Mutations in a minibinder against an HTH hxlR-type domain-containing protein

The target, an HTH hxlR-type domain-containing protein: METTQSTSPQVLSVADCPHRLLLDQIVDKWSVLIMAVLCQQPTRFNAIKRQLEGVTQKALTQSLRRLQRNGIVERKVLDTSPVAVEYSITALGKTLKEPFQAIYAWTLDYLPEVERARAKFDQCQQEKEE

The starting 75-residue minibinder: SPAAAALRAARRARLNSRIRALARFIREYDGPGDDGEEAEEGESPELAERKRSTMLSYMLDIMIDAFIFYDLDNQ

Predicted complex (target, then binder):
């Protein structure tokens, strides 16, 4: 998308940033659990519900619909008798692997440096407060 | 191989145990509510923030665990 809007703050609301809204839907508690189940294998609705002990049917349906609307999960009607519905992670959903792996790797590699920076900041703040 | 399959099975069992633990936390001890309601239900802002932080920790741990194992491509 090419944006040329430079004087329209109504178009760029901080509270409604598209990236923030998507992150909220991905990092939602039931959505995270659904993805964790589906990363293991494609799974039928009732099997997901059983694995997520205590989730209501309403909450599970809403979360699955959000994930499907955002292209992360797909719903497939199986050609069985009786007809069954199965959910699975999409190719788009699989792209989430790399961001999470990168964040994890970064924390392993750079935690000591971050800790040194934190300690330096805390020391400087203590000196200013005196 | 049988050893690789056993390792994947053990990691899957651990992941499923973590999934059940978070689901239980959401239903029994979640301050914000199990339906994604607001955290404020007559509790202090500090308590609500601690509950959100705990929830985020569980979610991040599970996502890392699940997607690391997904790279094993057992599909």
């Amino acid at each position: 998308m090419e944006t040329t809007q430079s004087t329209s703050p109504q178009v760029l609301s901080v509270a409604d940033c598209p990236h923030r809204l998507l992150l909220d839907q991905i990092v939602d508690k039931w959505s995270v659990l659904i993805m964790a189940v589906l990363c293991q294998q494609p799974t039928r609705f009732n099997a997901i519900k059983r694995q997520l002990e205590g989730v209501t049917q309403k909450a599970l349906t809403q979360s699955l619909r959000r994930l499907q609307r955002n292209g992360i999960v797909e719903r497939k009607v199986l050609d069985t008798s009786p007809v069954a519905v199965e959910y699975s992670i999409t190719a788009l959903g699989k792209t989430l692997k790399e961001p999470f792996q990168a964040i994890y790797a970064w924390t392993l590699d750079y935690l000591p440096e971050v800790e040194r920076a934190r300690a330096k900041f805390d020391q400087c703040q203590q000196e200013k407060e005196e | 191989s049988p050893a690789a399959a056993a390792l994947r099975a053990a990691r899957r069992a651990r992941l499923n145990s973590r999934i059940r633990a978070l689901a239980r936390f959401i239903r029994e001890y979640d301050g914000p509510g199990d339906d994604g309601e607001e955290a404020e239900e007559g509790e202090s802002p500090e308590l609500a923030e601690r509950k959100r932080s705990t929830m985020l920790s569980y979610m991040l741990d599970i996502m890392i665990d699940a997607f690391i194992f997904y790279d094993l491509d057992n599909q």

The site spans target residues Val27 to Gln41, Gln51 to Thr56 and Gly93 to Tyr104, and two binder helices lie against it. All structures and binding outcomes here are computed predictions, not measurements. Residues belong to the binder unless marked as the target's, and each mutant is built from and compared with the incumbent, the best design so far.

Problem: Arg27 grazes target Glu53 and Gly54, while Phe67 rests against target Cys39, Leu96 and Lys97. Could Arg27Phe with Phe67Tyr tighten the binder's hold?

Solution: No, a looser hold is predicted, with no reliable bound arrangement. The added hydroxyl may suit the mostly nonpolar surroundings poorly, though either mutation could be responsible.

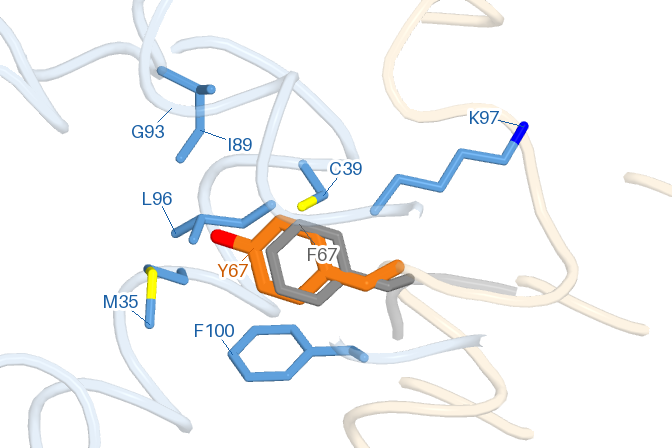
Phe67Tyr near target Cys39, Leu96 and Lys97, with the old side chain gray, the new one orange and target residues blue. Dashes in these pictures mark polar contacts in a single prediction; the text counts only contacts that most of the models share.

Problem: Loop residue Asp30 forms a salt bridge with target Lys29, and Ile68 skims target Gln101. Does Asp30Phe with Ile68Arg improve binding?

Solution: No, predicted binding is neither better nor worse. Phe30 only brushes target Lys29, Arg68 finds no lasting partner, and Asp71 loses its packing against target Lys97. The loop's salt bridge appears dispensable.

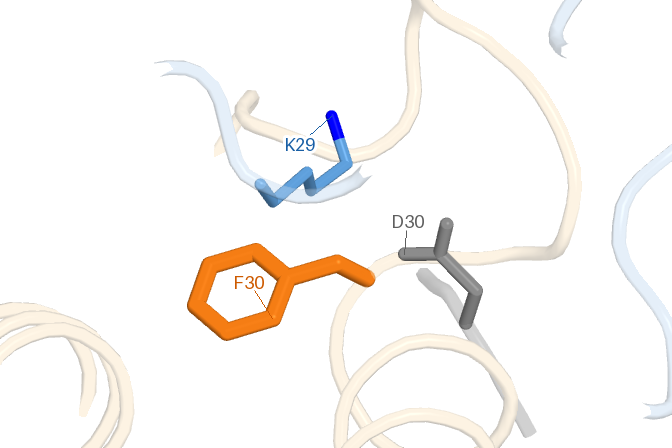
Asp30Phe beside target Lys29.

Problem: Met63, in the second helix, nestles among target Val32, Met35 and Phe100, while Ile68 hardly reaches target Gln101. Is Met63Phe with Ile68Ser an upgrade?

Solution: No, it is a predicted downgrade, and the binder's placement becomes uncertain. A rigid ring may not fit where flexible methionine does, but the serine could also contribute.

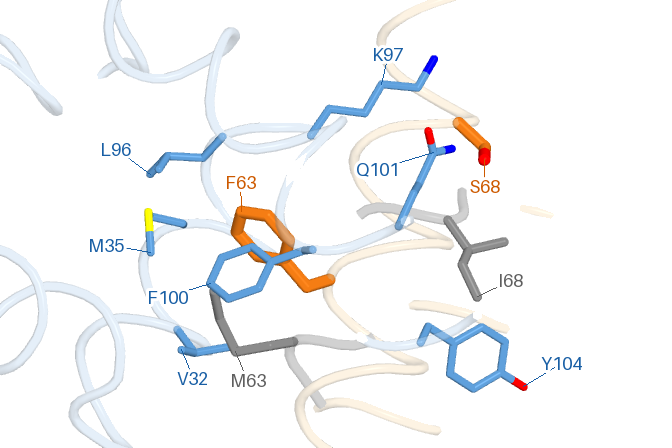
Met63Phe and Ile68Ser with target Val32, Met35, Phe100 and Gln101.

Problem: Ile26 meets target Lys29 and Trp30, and Met59 covers target Val27, Asp28 and Val32. Could Ile26Tyr with Met59Thr give a tighter hold?

Solution: No, the modelled hold is looser, without a dependable complex. Tyrosine may crowd its neighbours, or short, polar threonine may leave a gap.

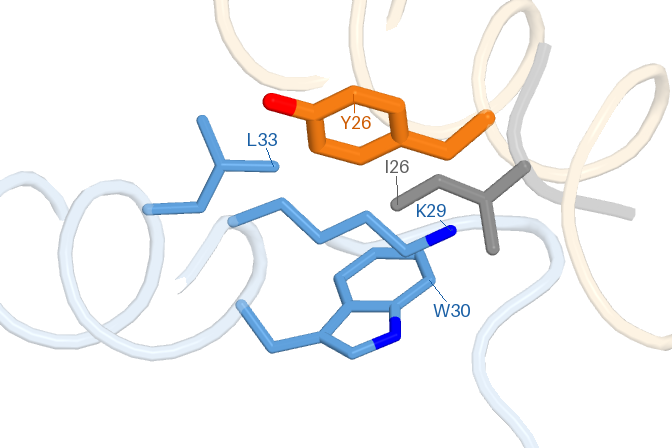
Ile26Tyr near target Lys29, Trp30 and Leu33.

Problem: Arg27, late in the first helix, lightly touches target Glu53 and Gly54. Does Arg27His represent an improvement?

Solution: No, computed binding is about the same. His27 settles against target Gly54, a contact apparently too peripheral to matter.

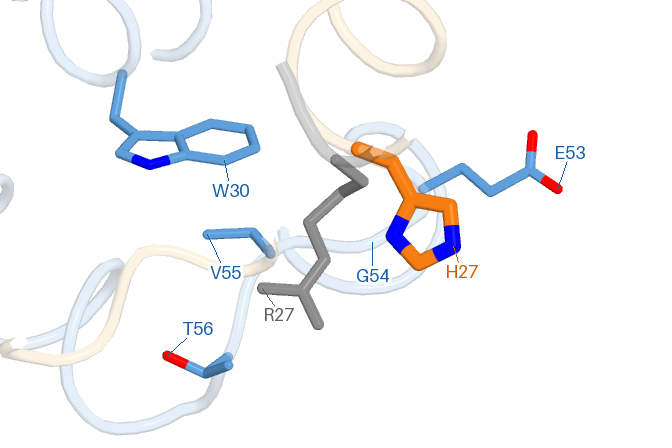
Arg27His near target Glu53 and Gly54.

Problem: Arg12 leans on target Gln40, whereas Asn74 has no consistent target partner. Is Arg12Pro with Asn74Tyr an upgrade?

Solution: No, a downgrade is expected, and the binding geometry is unresolved. Proline lacks the backbone hydrogen a helix uses and may disturb the first helix, although its effect is not isolated.

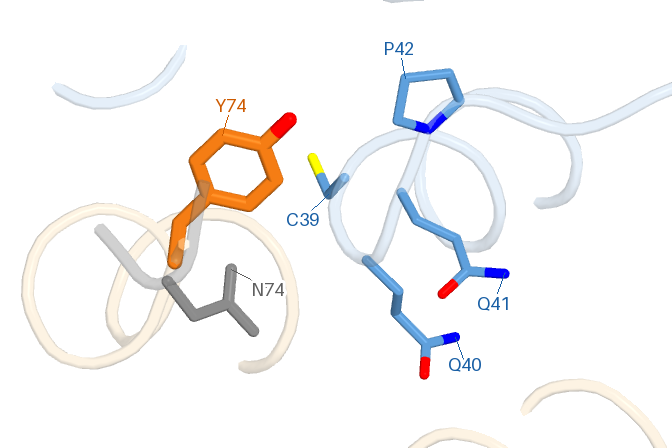
Asn74Tyr near target Cys39, Gln40 and Gln41.

Problem: In the second helix, Asp61 makes no lasting target contact and Ile64 touches target Tyr104. Could Asp61Glu with Ile64Val tighten the hold?

Solution: Yes, a tighter hold is predicted, and this mutant replaces the start as incumbent. Val64 still meets target Tyr104, Glu61 remains unengaged, and distant Arg12 gains a hydrogen bond to target Gln41. The local contacts do not explain the gain.

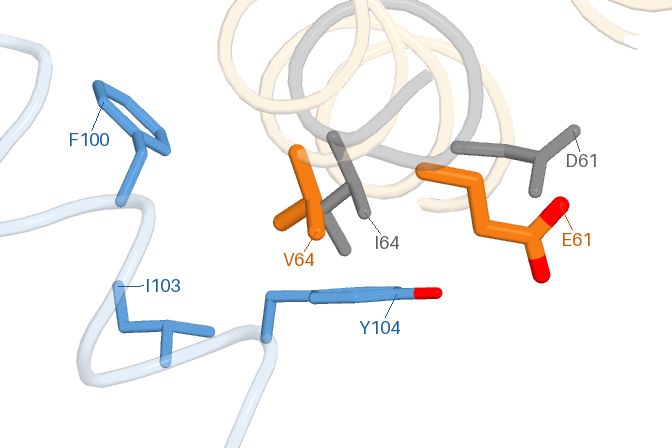
Ile64Val and Asp61Glu with target Phe100, Ile103 and Tyr104.

Problem: Ile19 sits against target Leu33, Ala36 and Val37, and Ile62 against target Val32. Does Ile19Thr with Ile62Trp improve binding?

Solution: No, the prediction is a large regression, with no trustworthy placement. Threonine may underfill this hydrophobic patch, tryptophan may overfill it, or both.

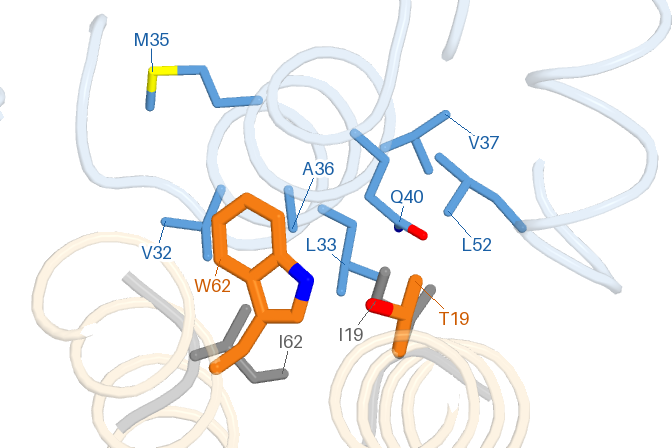
Ile19Thr and Ile62Trp, overlaid on the incumbent's pose, with target Val32, Leu33, Ala36 and Val37.

Problem: Leu15 contacts target Gln40. In this incumbent, Arg27 rests on target Gly54 and engages target Glu53 through a salt bridge and a hydrogen bond to its backbone. Is Leu15Phe with Arg27Ser an upgrade?

Solution: No, it is a steep predicted downgrade, leaving the complex uncertain. Serine cannot match arginine's reach or charge, but histidine is tolerated there, so bulk at position 15 may share the blame.

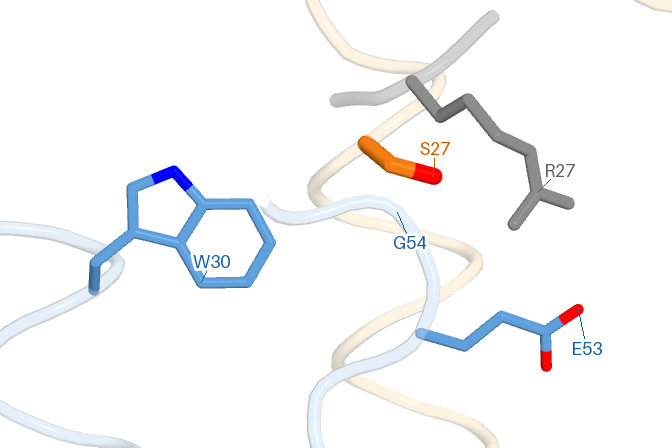
Arg27Ser near target Trp30, Glu53 and Gly54.

Problem: Asn16 hydrogen-bonds to target Gln40, and Ile62 adjoins target Val32. Could Asn16Lys with Ile62Phe strengthen the hold?

Solution: No, the expected hold is far looser, and no clear binding mode emerges. Both mutants with an aromatic at 62 fare badly, suggesting crowding, though each carries another mutation and lysine may forfeit the hydrogen bond.

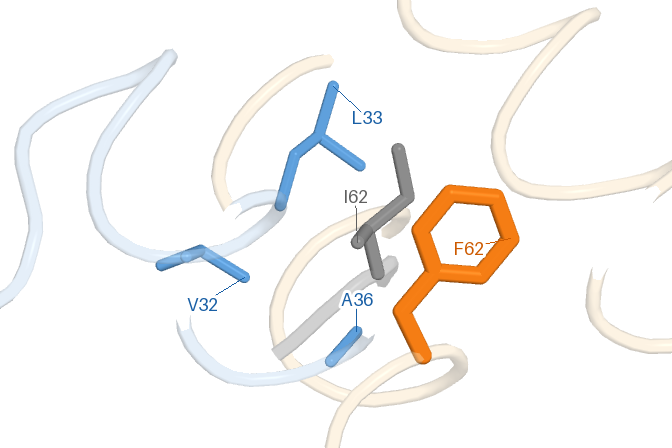
Ile62Phe near target Val32, Leu33 and Ala36.

Problem: Toward the second helix's end, Phe69 lies on target Gln40 and Asp73 grazes target Cys39 and Gln40. Does Phe69Leu with Asp73Leu improve binding?

Solution: Yes, an improvement is predicted, and both join the incumbent. Each leucine contacts target Gln40, Phe67 gains target Lys94, and Ile19 loses target Val37. Together, the leucines may cover the glutamine's carbon chain better than a ring and a carboxylate do.

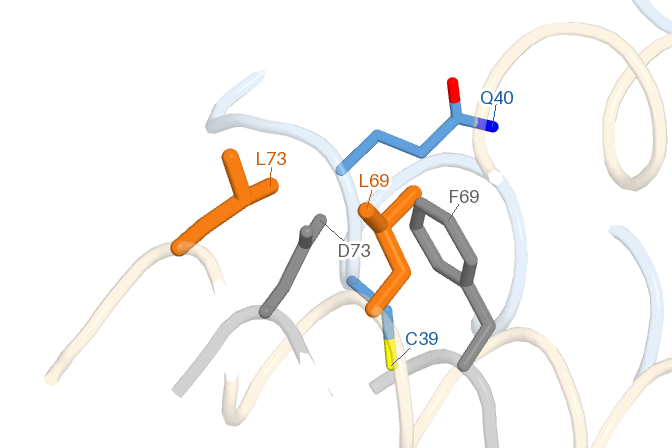
Asp73Leu and Phe69Leu beside target Cys39 and Gln40.

Problem: Phe67 now sits among target Cys39, Ile89, Lys94, Leu96 and Lys97. Is Phe67Leu an upgrade?

Solution: No, it is a computed downgrade. Leu67 no longer reaches target Ile89 or Lys94, although Val64 picks up target Gln101. The smaller side chain probably fills this pocket less completely.

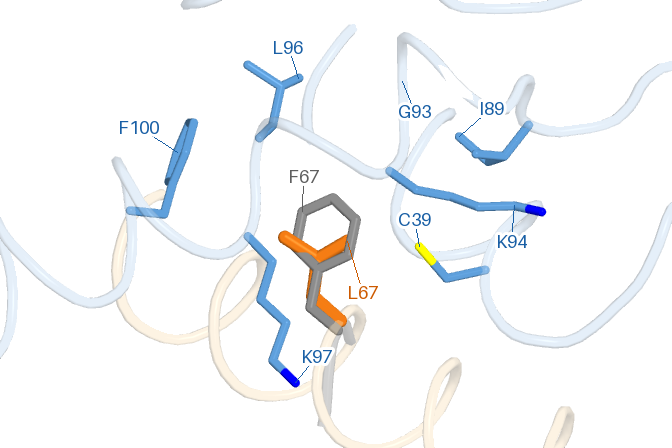
Phe67Leu among target Cys39, Ile89, Lys94, Leu96 and Lys97.

Problem: Loop residue Asp34 brushes target Thr56 and Ala59. Could Asp34Asn give a tighter hold?

Solution: No, the predicted hold stays similar. Asn34 has no persistent partner, and Leu60 loses contact with target Phe100. The charge at this edge seems to contribute little.

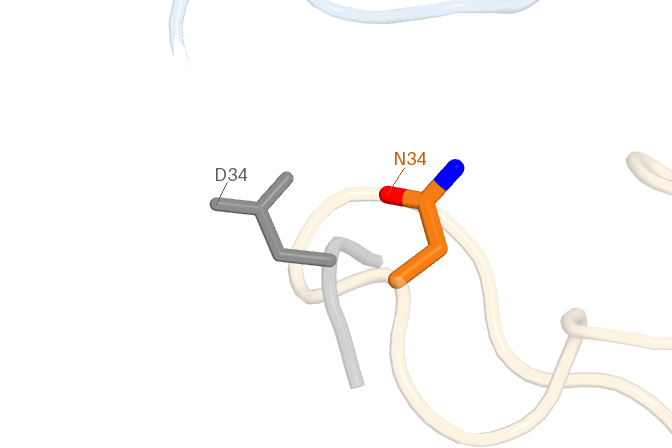
Asp34Asn, with the incumbent overlaid on the mutant's pose and no target residue near enough to draw.

Problem: Phe67 occupies its pocket between target Cys39 and Lys97, and Leu73 touches target Gln40. Does Phe67Ile with Leu73Arg represent an improvement?

Solution: No, a severe regression is predicted, with no convincing bound structure. Isoleucine, like leucine, probably cannot replace the ring, and arginine may add to the cost.

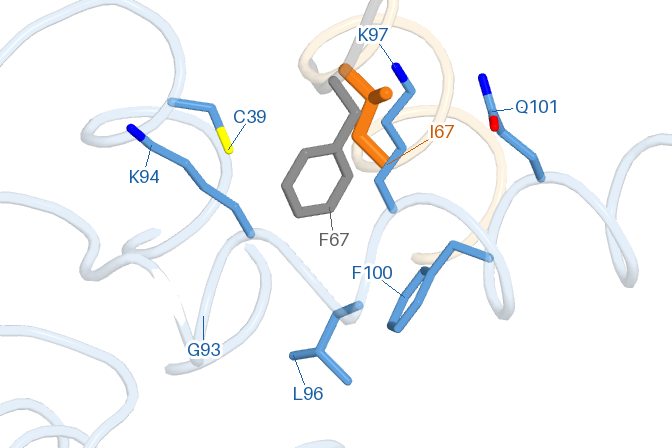
Phe67Ile among target Cys39, Lys94, Leu96 and Lys97.

Problem: Ala23, in the first helix, contacts target Leu52. Is Ala23Leu an upgrade over the incumbent?

Solution: Yes, it is a large predicted upgrade and is carried forward. Leu23 keeps target Leu52 and also reaches target Trp30, likely filling hydrophobic space that alanine's methyl group leaves empty.

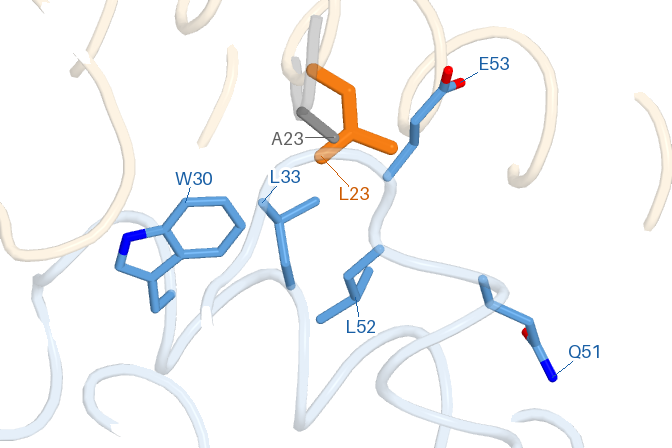
Ala23Leu near target Trp30, Leu33 and Leu52.

Problem: Asp71 forms salt bridges with target Lys94 and Lys97 and lies against the latter. Could Asp71Pro tighten the hold?

Solution: No, the modelled hold is much looser. Pro71 scarcely reaches target Lys97 and Leu69 leaves target Gln40, though Tyr70 gains a hydrogen bond to target Lys94. Lost charge pairing and strain in the second helix are both plausible causes.

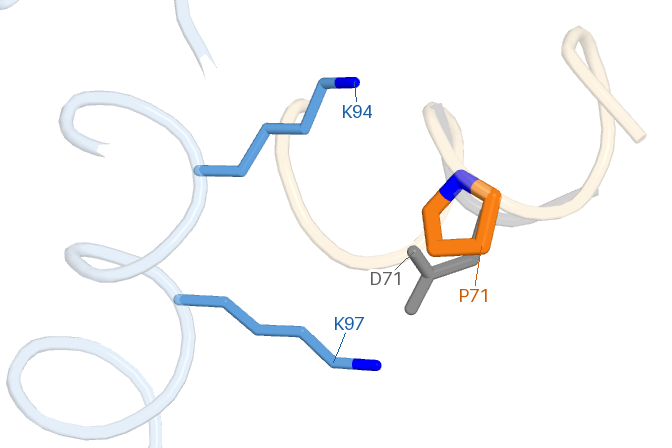
Asp71Pro beside target Lys94 and Lys97.

Problem: Asp30 pairs with target Lys29, and Asp34 now hydrogen-bonds to target Thr56. Does Asp30Ile with Asp34Pro improve binding?

Solution: No, predicted binding is neither better nor worse, so the incumbent stays. Ile30 meets target Lys29, Pro34 target Ala59, and Pro32 target Thr56, while Gly33 makes backbone hydrogen bonds to target Lys29 and Trp30. The loop seems to trade contacts of similar worth.

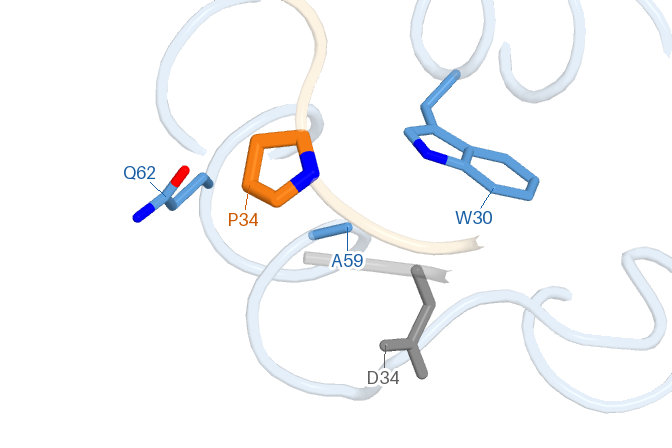
Asp34Pro, with the incumbent overlaid on the mutant's pose, near target Trp30, Ala59 and Gln62.

The best design carries Ala23Leu, Asp61Glu, Ile64Val, Phe69Leu and Asp73Leu. Its interface is modelled with confidence, and it is predicted to bind far better than the start.

Its sequence: SPAAAALRAARRARLNSRIRALLRFIREYDGPGDDGEEAEEGESPELAERKRSTMLSYMLEIMVDAFILYDLLNQ

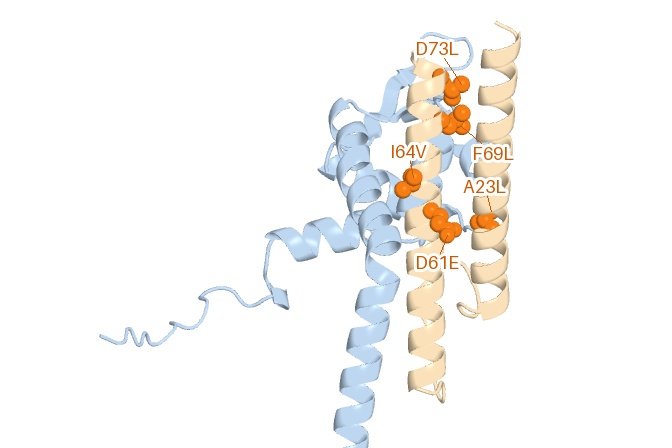
The whole final complex, with the target pale blue, the binder pale orange and side chains that differ from the start as orange spheres.

The predictions favor a closely fitted hydrophobic face. The clearest single preferences are leucine at 23, reaching target Trp30 and Leu52, and phenylalanine at 67, beside target Cys39 and Leu96. Paired mutations suggest keeping isoleucine at 19, 26 and 62 and methionine at 59 and 63, around the target helix bearing Val32 and Leu33.

At the rim, they favor acidic Asp71 facing target Lys94 and Lys97, Leu69 together with Leu73 over target Gln40, and Glu61 together with Val64. Loop positions 30 and 34 tolerate varied side chains. The predictions argue against a smaller residue at 67, proline in the contacting helices and, more tentatively, aromatic bulk or short polar side chains in place of the central isoleucines and methionines.